# Side-chain swaps in a nanobody against Bacteroidales immunity protein 26

A surface that mixes exposed hydrophobic side chains with amides, charges and loop backbone poses a chemical problem: a binder has to cover the greasy groups without leaving the polar ones buried and unpaired. The site examined here, on immunity protein 26 of a polymorphic toxin system from Bacteroidales, presented such a mixture.

Target sequence: MAKRIITRIGDVFEVQLDNCKKYIQYIANDMTQLNSNVIRAFVEEYPLGYSPILENITAGKVDFYAHTVLRWGIQSGLWYKVGRISFEEDVNVLFRTYDEDGYVPVSKRWLVWKINQPMKFVGELRGENRDAEIGLVINPDEIFERIKSGVYKTRFPCF

Starting nanobody (VHH), 119 residues: QVQLQESGGGLVQPGGSLRLSCAASGFTLINFLNYWVRQAPEKGLEWVSMIEIKRSFKYYKDSVKGRFTVSRDNAKNTLYLQMNSLKPEDAAQYYCATIDVTLDQVEYRGQGTQVTVSS

In silico complex, binder last:
């Protein structure tokens, strides 16, 4: 049966870590690839007892972008909504995936795309394409882990 | 009316296998993100496996990699989870889920099927 959790683009979520808290924002749905939420995660850490102003949070430096399933993170208690700041900007983030049969440790057959744009085969990653984020729907647990430790545990080929 | 119906759970010994099925009706699975989640007693929901819509890329939680395989039969509108080498920690209620991210992030989830691992 359907269970409705309402999220809207611009929603800001708090992620509570052991000794600090960090924030993510829902910025888009990417419907050309992956059919999932796109979030941005912010670099800044805050003390657990501190209530930062949302506008200052969302003006901060971005750590990473990712595709994920926001409502699953809410249901699992990994983050919770603390407010909403309108987001209407075009984001110049690139995502990458690879054209191989199954996992390989290194690939030279990459595709890149921007949110809601077609994928483009580029072969080897060069220039700004080397900054592309991993083009998978990332489990909320892995988002939480990357916020906490700085890396995903999910394997993805090197370029 | 949108429905997801899981089946294939049961009791197995450690090292055993089960194949879970999730039949969808009222919508077409290929148009949505499809995934399996599980919940053990007194634990939160744990994301297990996912299949993406276009490339059919399959993602697994590390604890199940190499043992579980997700697949989708588009003609039957059915999602599967093949579970091999089952361990006691895999015992849980398993749900299939699908999400429409176009409006309000509606998630459809079945009633679940129980997997029990014990002698």
């Amino acid at each position: 049966m359907a269970k409705r959790i309402i999220t809207r683009i611009g929603d800001v979520f708090e992620v509570q870590l052991d000794n600090c808290k960090k924030y993510i924002q829902y910025i888009a749905n990417d419907m050309t690839q992956l059919n999932s939420n796109v979030i941005r995660a912010f670099v800044e850490e805050y003390p657990l007892g501190y209530s930062p102003i949302l506008e200052n949070i969302t003006a901060g430096k971005v750590d990473f972008y990712a595709h994920t399933v926001l409502r699953w993170g809410i249901q699992s208690g990994l983050w919770y909504k603390v407010g909403r700041i309108s987001f209407e900007e075009d984001v110049n983030v690139l995502f990458r995936t690879y054209d191989e049969d199954g996992y390989v440790p290194v690939s030279k057959r990459w595709l890149v795309w921007k949110i809601n744009q077609p994928m483009k085969f580029v072969g080897e990653l060069r220039g700004e394409n080397r900054d592309a984020e991993i083009g998978l729907v990332i489990n909320p647990d892995e988002i939480f882990e990357r916020i906490k430790s700085g890396v995903y545990k999910t394997r993805f080929p090197c370029f | 009316q949108v429905q997801l119906q899981e089946s294939g759970g049961g009791l197995v010994q450690p090292g055993g296998s089960l194949r879970l099925s999730c039949a969808a009706s009222g919508f077409t699975l290929i148009n949505f993100l499809n995934y399996w989640v599980r919940q053990a007693p007194e634990k939160g929901l744990e994301w297990v496996s996912m299949i993406e819509i276009k490339r059919s890329f399959k993602y697994y939680k590390d604890s199940v990699k190499g043992r579980f395989t997700v697949s989708r039969d588009n003609a039957k509108n059915t999602l599967y989870l093949q579970m091999n080498s089952l361990k006691p920690e895999d015992a849980a209620q398993y749900y299939c889920a699908t999400i429409d991210v176009t409006l309000d992030q509606v998630e459809y989830r079945g009633q679940g099927t129980q997997v029990t691992v014990s002698s």

All structures and effects on binding were computed from a model's assessment of the interface, and none was measured. A script chose the swaps, and each candidate was built on the running best and compared with it. Numbering is sequential along each chain and follows no antibody scheme. Target residues are labelled as such, and all others belong to the nanobody, whose binding loops are CDR1, CDR2 and CDR3.

## L33I and L103D

The first candidate combined L33I in CDR1 with L103D in CDR3. The starting design could not be placed reliably on the target, so neither leucine had assignable contacts. Against that design, the pair likely won on predicted binding, and both swaps were carried forward.

I33 lay against target S36, W72 and V137, while D103 found no consistent partner. Isoleucine may have suited this largely hydrophobic patch, and aspartate an exposed position, but their contributions could not be separated.

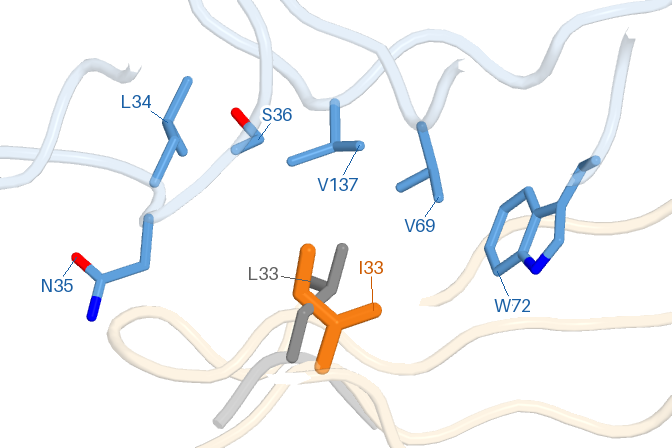
L33I, with the old side chain in gray, the new one in orange, and target residues including S36, W72 and V137 in blue. Each close-up shows one of several predicted models, with close polar atoms joined by dashes; some don't hold up in repeat predictions, and the text doesn't count them.

## E52T

In CDR2, E52, which rested against target L34, became threonine. The variant's modelled grip on the target was looser than before, and E52 stayed. No dependable binding orientation emerged, so there were no contacts to explain the loss.

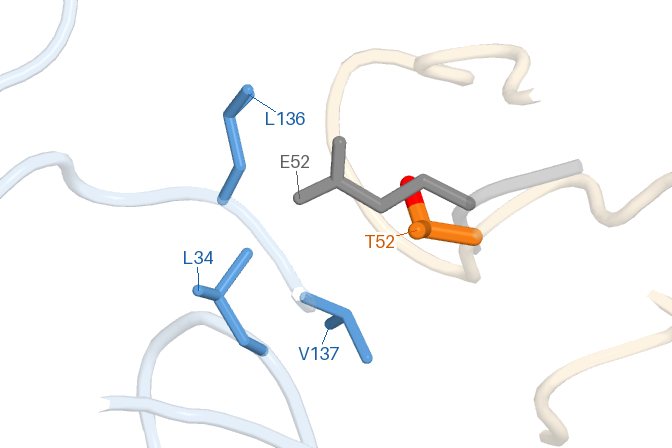
E52T beside target L34, L136 and V137.

## Y35R

Y35 in CDR1, which both touched and hydrogen-bonded to target W72, was replaced by arginine. Binding was predicted to be far stronger than that of the running best, and the swap was kept.

R35 still lay against target W72 and formed a hydrogen bond to target Q75. Elsewhere, I33 gained contact with target V69 and M50 with target N139, while CDR3 lost contacts with target A2 and K3. Arginine's flexible stem and charged tip plausibly suited an aromatic ring with polar neighbours.

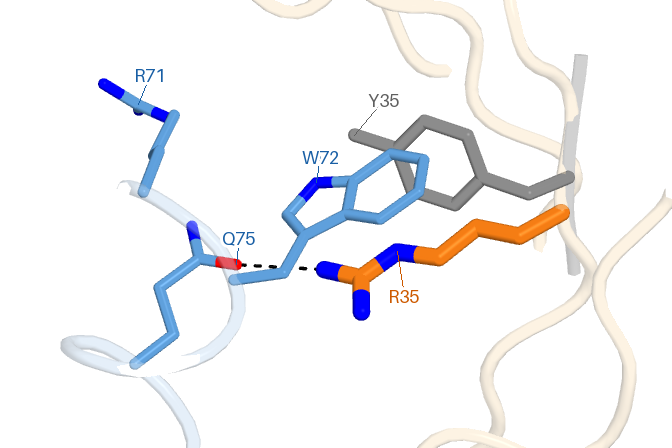
Y35R beside target R71, W72 and Q75.

## E52T and I53G

This candidate paired E52T with I53G in CDR2. E52 now touched target V137, and I53 touched target L34 and N35. The pair was predicted to beat the running best on binding, and both swaps were retained.

T52 sat against target L34 and hydrogen-bonded to its backbone, whereas G53 only grazed target Q33 and N35. The I30 backbone gained a hydrogen bond to target N35, although the bonds from R35 to target Q75 and from W47 to target D141 disappeared. Glycine may have let the loop bring the short hydroxyl side chain into reach. However, R35 had also arrived since E52T was tried alone, so the reversal could not be assigned to glycine.

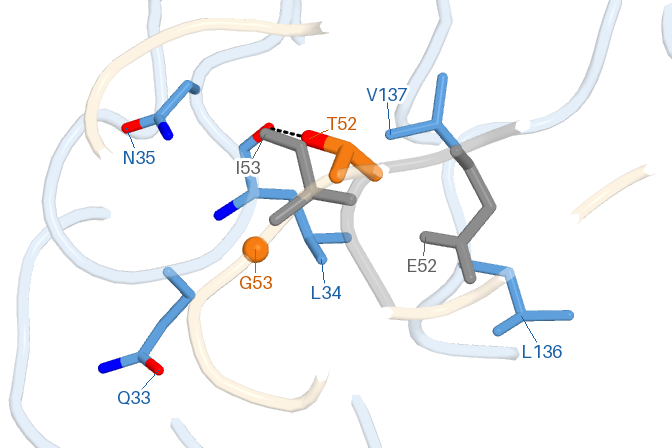
E52T and I53G with target Q33, L34, N35 and V137.

## I30T and V101I

I30T in CDR1 accompanied V101I in CDR3. The I30 backbone bonded to target N35. V101 nestled among target M31, S36 and V69, with backbone hydrogen bonds to target Y26 and N37. The computed grip was looser than before, and neither swap was kept.

T30 made only marginal contact with target N35. I101 touched target N29, M31, N35 and S36, but no longer target V69, and the backbone bonds at both positions were absent. The extra carbon may have displaced CDR3, though I30T could also have contributed.

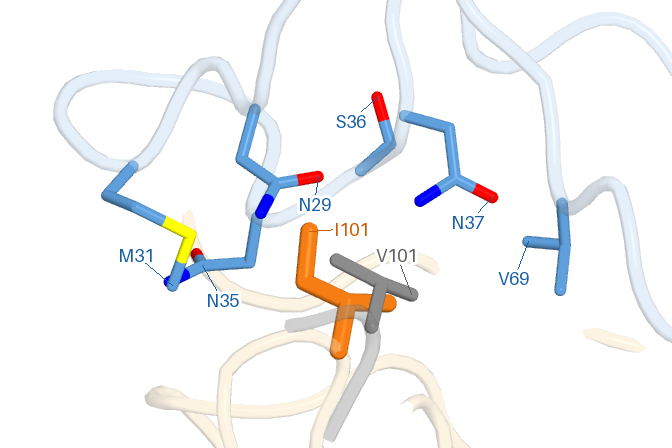
V101I among target N29, M31, N35, S36 and V69.

## T52K

Lysine replaced T52, which touched target L34 and bonded to its backbone. Predicted binding was far weaker than that of the running best, so threonine remained.

The variant could not be positioned with confidence. A long cationic side chain probably could not reproduce threonine's close backbone bond, although length alone was an incomplete explanation, since glutamate had been accommodated earlier.

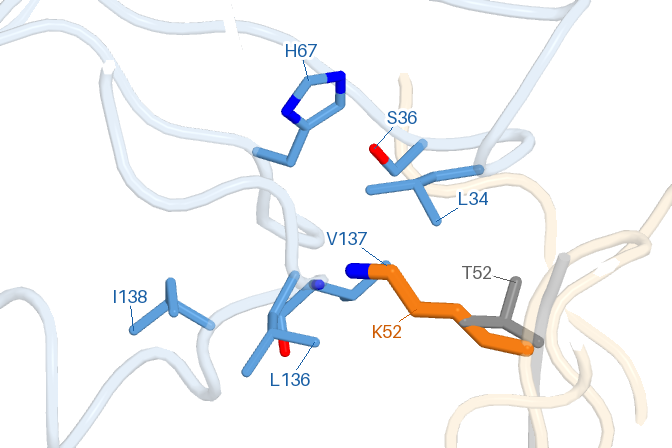
The T52K variant laid onto the earlier design's pose, near target L34, S36, L136 and V137.

## Y59H

Y59 in CDR2 was changed to histidine. The tyrosine lay on target L136 and V137 and hydrogen-bonded to the backbone of the latter. Against the running best, Y59H likely won on modelled binding and was carried forward.

H59 contacted target L136, E142 and T154 and hydrogen-bonded to that glutamate. Framework residue W47 regained its bond to target D141 and touched target E142, and F57 reached target Q33, while CDR3 gave up some hydrogen bonds. The smaller polar ring appeared to complement this acidic stretch of helix.

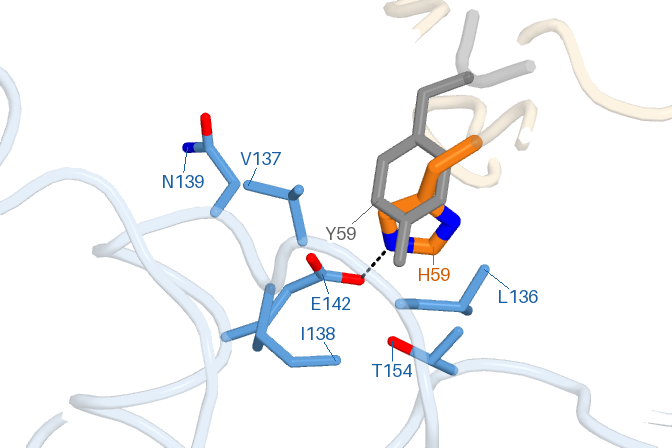
Y59H with target L136, V137, E142 and T154.

## R35F and R55F

Two arginines became phenylalanine: R35, which lay against target W72, and R55 in CDR2, which touched target M119. The predicted grip was far looser than before, and both arginines stayed.

Each ring kept the old partner, and F35 added target V69. However, I33 and M50 lost target W72, and W47 lost target E142. A rigid ring at position 35 may have disturbed neighbouring packing, consistent with the tyrosine result, but R55F could have shared responsibility.

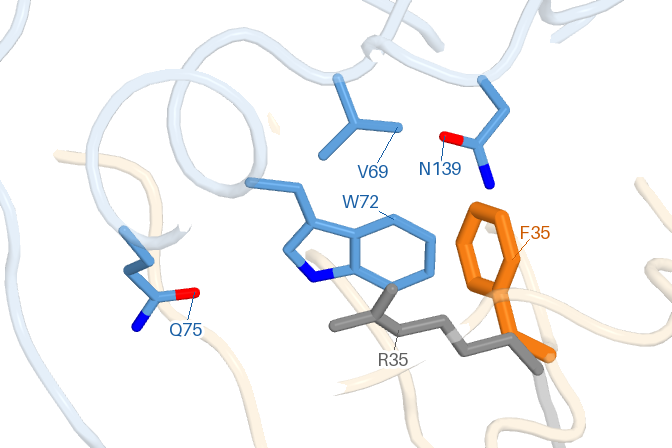
R35F beside target V69, W72, Q75 and N139.

## F32N and T102W

F32N in CDR1 was combined with T102W in CDR3. F32 only brushed target N35, and T102 contacted target N29 and M31. Computed binding was on par with that of the running best, which was left unchanged.

Both new side chains kept the same partners. D104 lost a salt bridge to target R4, while Q105 gained a bond to the backbone of target T7. Both swapped positions probably had room to vary, although opposing effects could have cancelled.

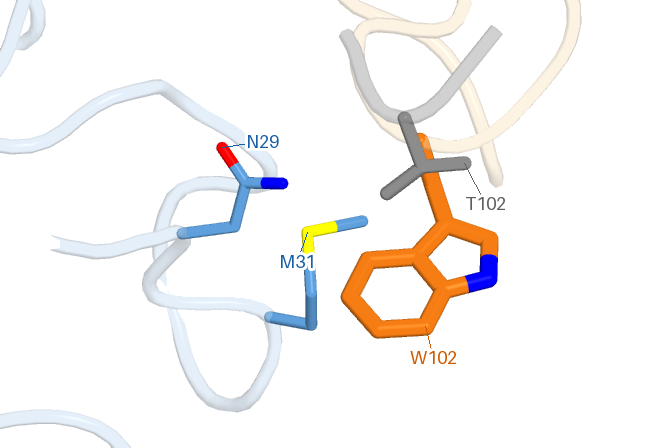
T102W next to target N29 and M31.

## R55I and V101H

This candidate carried R55I and V101H. R55 touched target M119, and V101 now sat among target M31, S36, N37 and V69. The pair was predicted to lose to the running best by a wide margin and was dropped.

The nanobody shifted on the target. I55 met target Y98 and L136, H101 engaged only target N35, and T52 lost its bond to the backbone of target L34. Histidine may have been too large and polar for valine's niche, though its effect was not isolated.

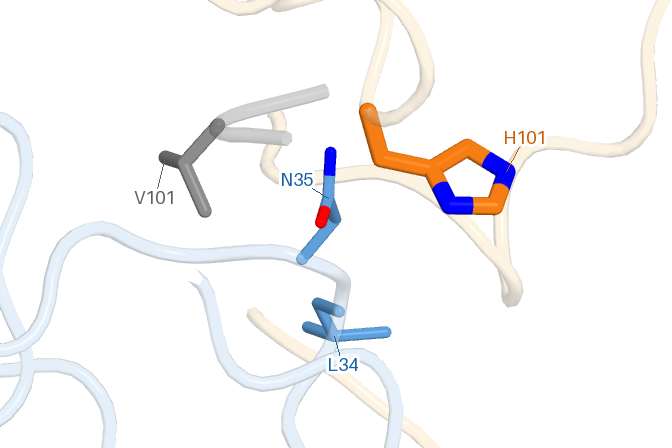
V101H near target L34 and N35, with the old binder laid onto the new pose.

## M50W

M50 in CDR2, which spanned target W72 and V137, became tryptophan. The modelled hold on the target was looser than before, and methionine was retained.

W50 kept target V137 and hydrogen-bonded to target N139, but lost target W72. W47 also parted from target D141 and E142. The bulky indole probably fitted less well than a flexible chain, despite its new bond.

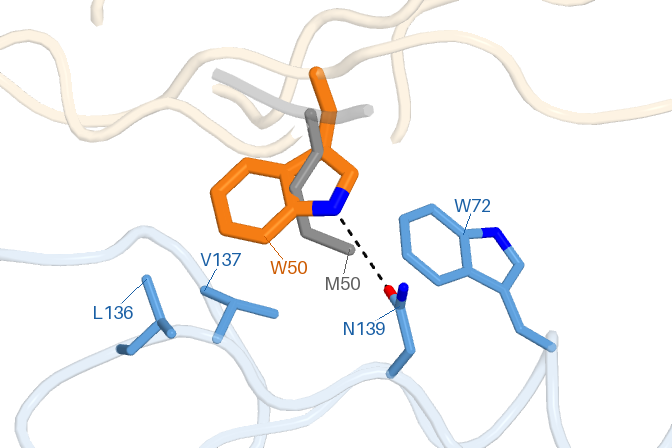
M50W among target W72, L136, V137 and N139.

## F57Q and V106T

F57Q in CDR2 came with V106T in CDR3. F57 covered target Q33, L34 and T97, and V106 touched target A2. Binding was expected to be far weaker than that of the running best, and neither swap was adopted.

Q57 contacted target L136 instead of the ring's partners, and T106 scarcely reached target R71. T52 lost its bond to the backbone of target L34. Removal of the aromatic surface was a plausible cause, although this candidate could not distinguish the two swaps.

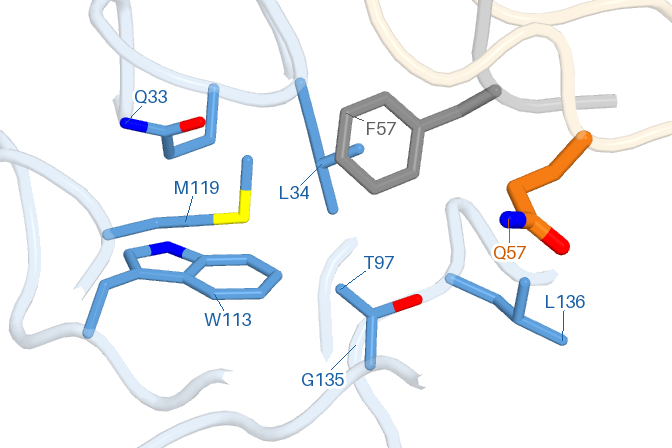
F57Q with target Q33, L34, T97 and L136.

## F57N

F57, with its ring on target Q33, L34 and T97, was next changed on its own to asparagine. Against the running best, F57N likely lost heavily on predicted binding and was set aside.

N57 touched target L34 and hydrogen-bonded to target T97, and R55 gained a salt bridge to target D99. Yet W47 and H59 both lost target E142. The new polar contacts apparently could not replace a broad hydrophobic ring, which may also have helped seat the neighbouring residues.

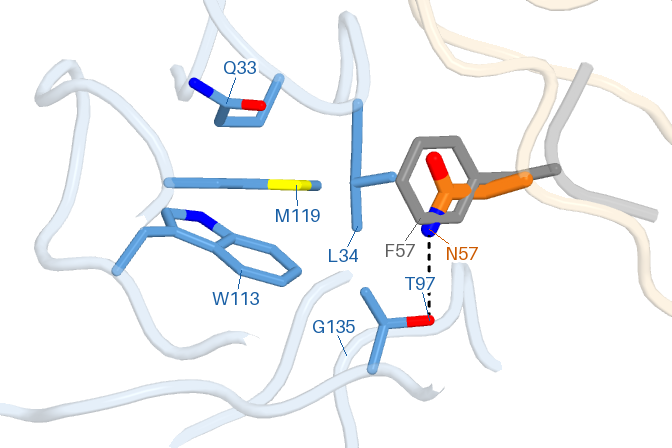
F57N with target Q33, L34, T97 and W113.

## I33V and T102V

Valine replaced both I33, which contacted target N35, S36, W72 and V137, and T102, which touched target N29 and M31. The computed grip was neither appreciably tighter nor looser, so the running best stood.

V33 lay against target N35, V69 and W72, V102 kept target M31, and I99 in CDR3 gained target V69. These conservative swaps seemed to redistribute packing with little net cost.

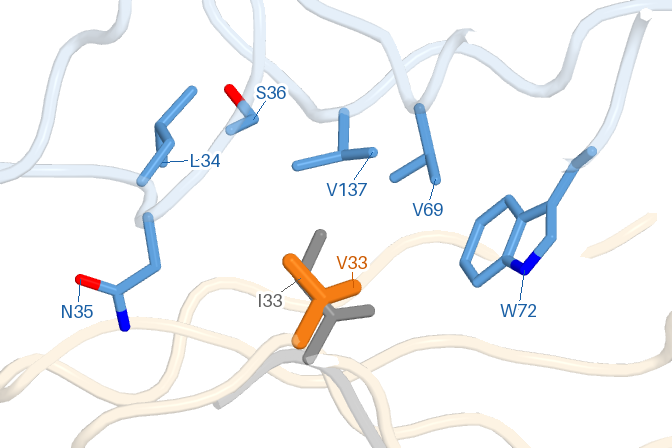
I33V among target N35, S36, V69, W72 and V137.

## V101F

Phenylalanine replaced V101 in its niche between target M31, S36, N37 and V69. Modelled binding was far weaker than that of the running best, and valine stayed.

F101 exchanged target M31 for target N35 and kept the other partners. T52 lost a hydrogen bond to target N35, and F57 lost target Q33. This single swap suggested a size limit, consistent with the candidates carrying isoleucine or histidine here.

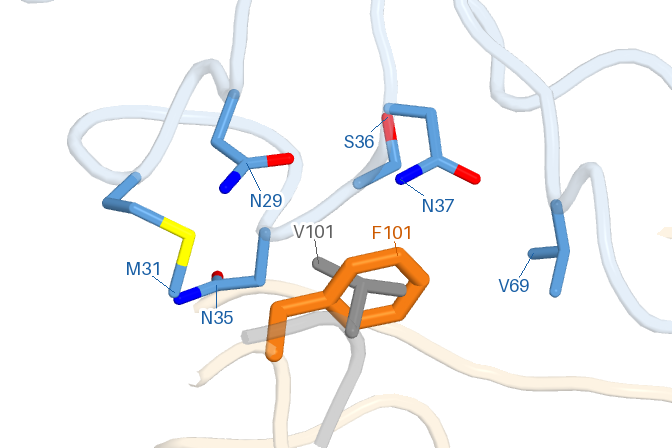
V101F among target M31, N35, S36, N37 and V69.

## R35L

R35, which rested on target W72, was changed to leucine. The swap was predicted to lose to the running best on binding and was not kept.

L35 still touched target W72, but I33 no longer did, and W47 lost target D141 and E142. New salt bridges elsewhere did not make up the difference. Because arginine's bond to target Q75 was already absent, its advantage may have lain in its reach or in a cation's attraction to the indole ring.

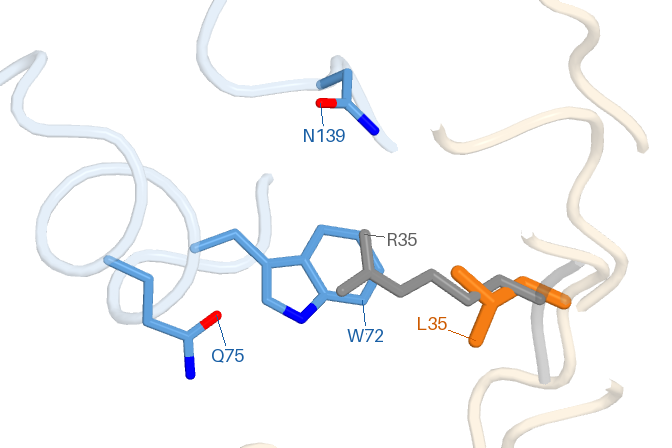
R35L beside target W72, Q75 and N139.

## F32S

Serine replaced F32, which made only glancing contact with target N35. The predicted grip was about the same as before, and the running best was retained.

S32 likewise skimmed target N35, and the Q105 backbone lost its bond to target R71. Together with the F32N candidate, this suggested that the ring contributed little.

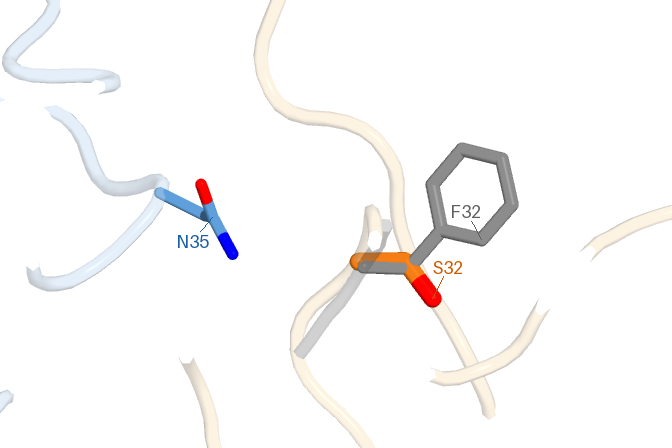
F32S next to target N35.

## The resulting design

The overall best was the candidate that introduced Y59H, which also carried L33I, Y35R, E52T, I53G and L103D. Its predicted binding was far stronger than that of the start, and its interface was modelled with confidence.

Final sequence: QVQLQESGGGLVQPGGSLRLSCAASGFTLINFINRWVRQAPEKGLEWVSMITGKRSFKHYKDSVKGRFTVSRDNAKNTLYLQMNSLKPEDAAQYYCATIDVTDDQVEYRGQGTQVTVSS

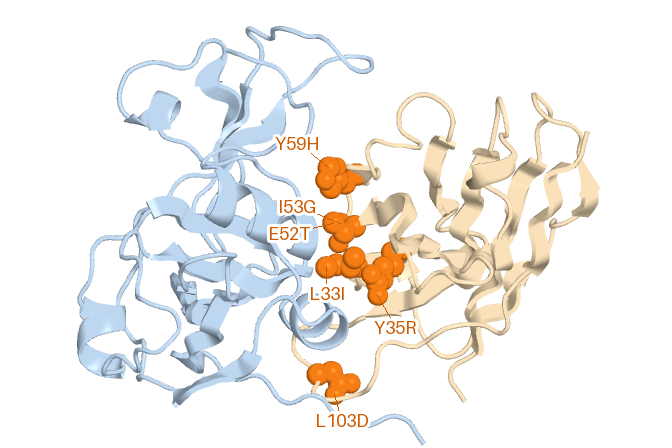
The whole final complex, with the target in pale blue, the nanobody in pale orange and side chains that differ from the start as orange spheres.

## What the predictions favored

Around target W72 and V137, the predictions favored a branched aliphatic residue at nanobody position 33, arginine at 35 and flexible methionine at 50. Near target L34, they favored an aromatic ring at 57 and threonine at 52, the latter in the company of G53 and R35. Target D141 and E142 were matched by hydrogen-bonding rings at 47 and 59, and the niche beside target M31 and V69 suited a small valine at 101. Positions 32 and 102 appeared permissive, and aspartate was accommodated at 103 without a target partner.

The swaps to avoid were those that put larger side chains at 50 or 101, polar amides at 57, lysine at 52, or leucine or an aromatic ring at 35. An added hydrogen bond or salt bridge was not enough to improve predicted binding in candidates that lost the fit at these positions.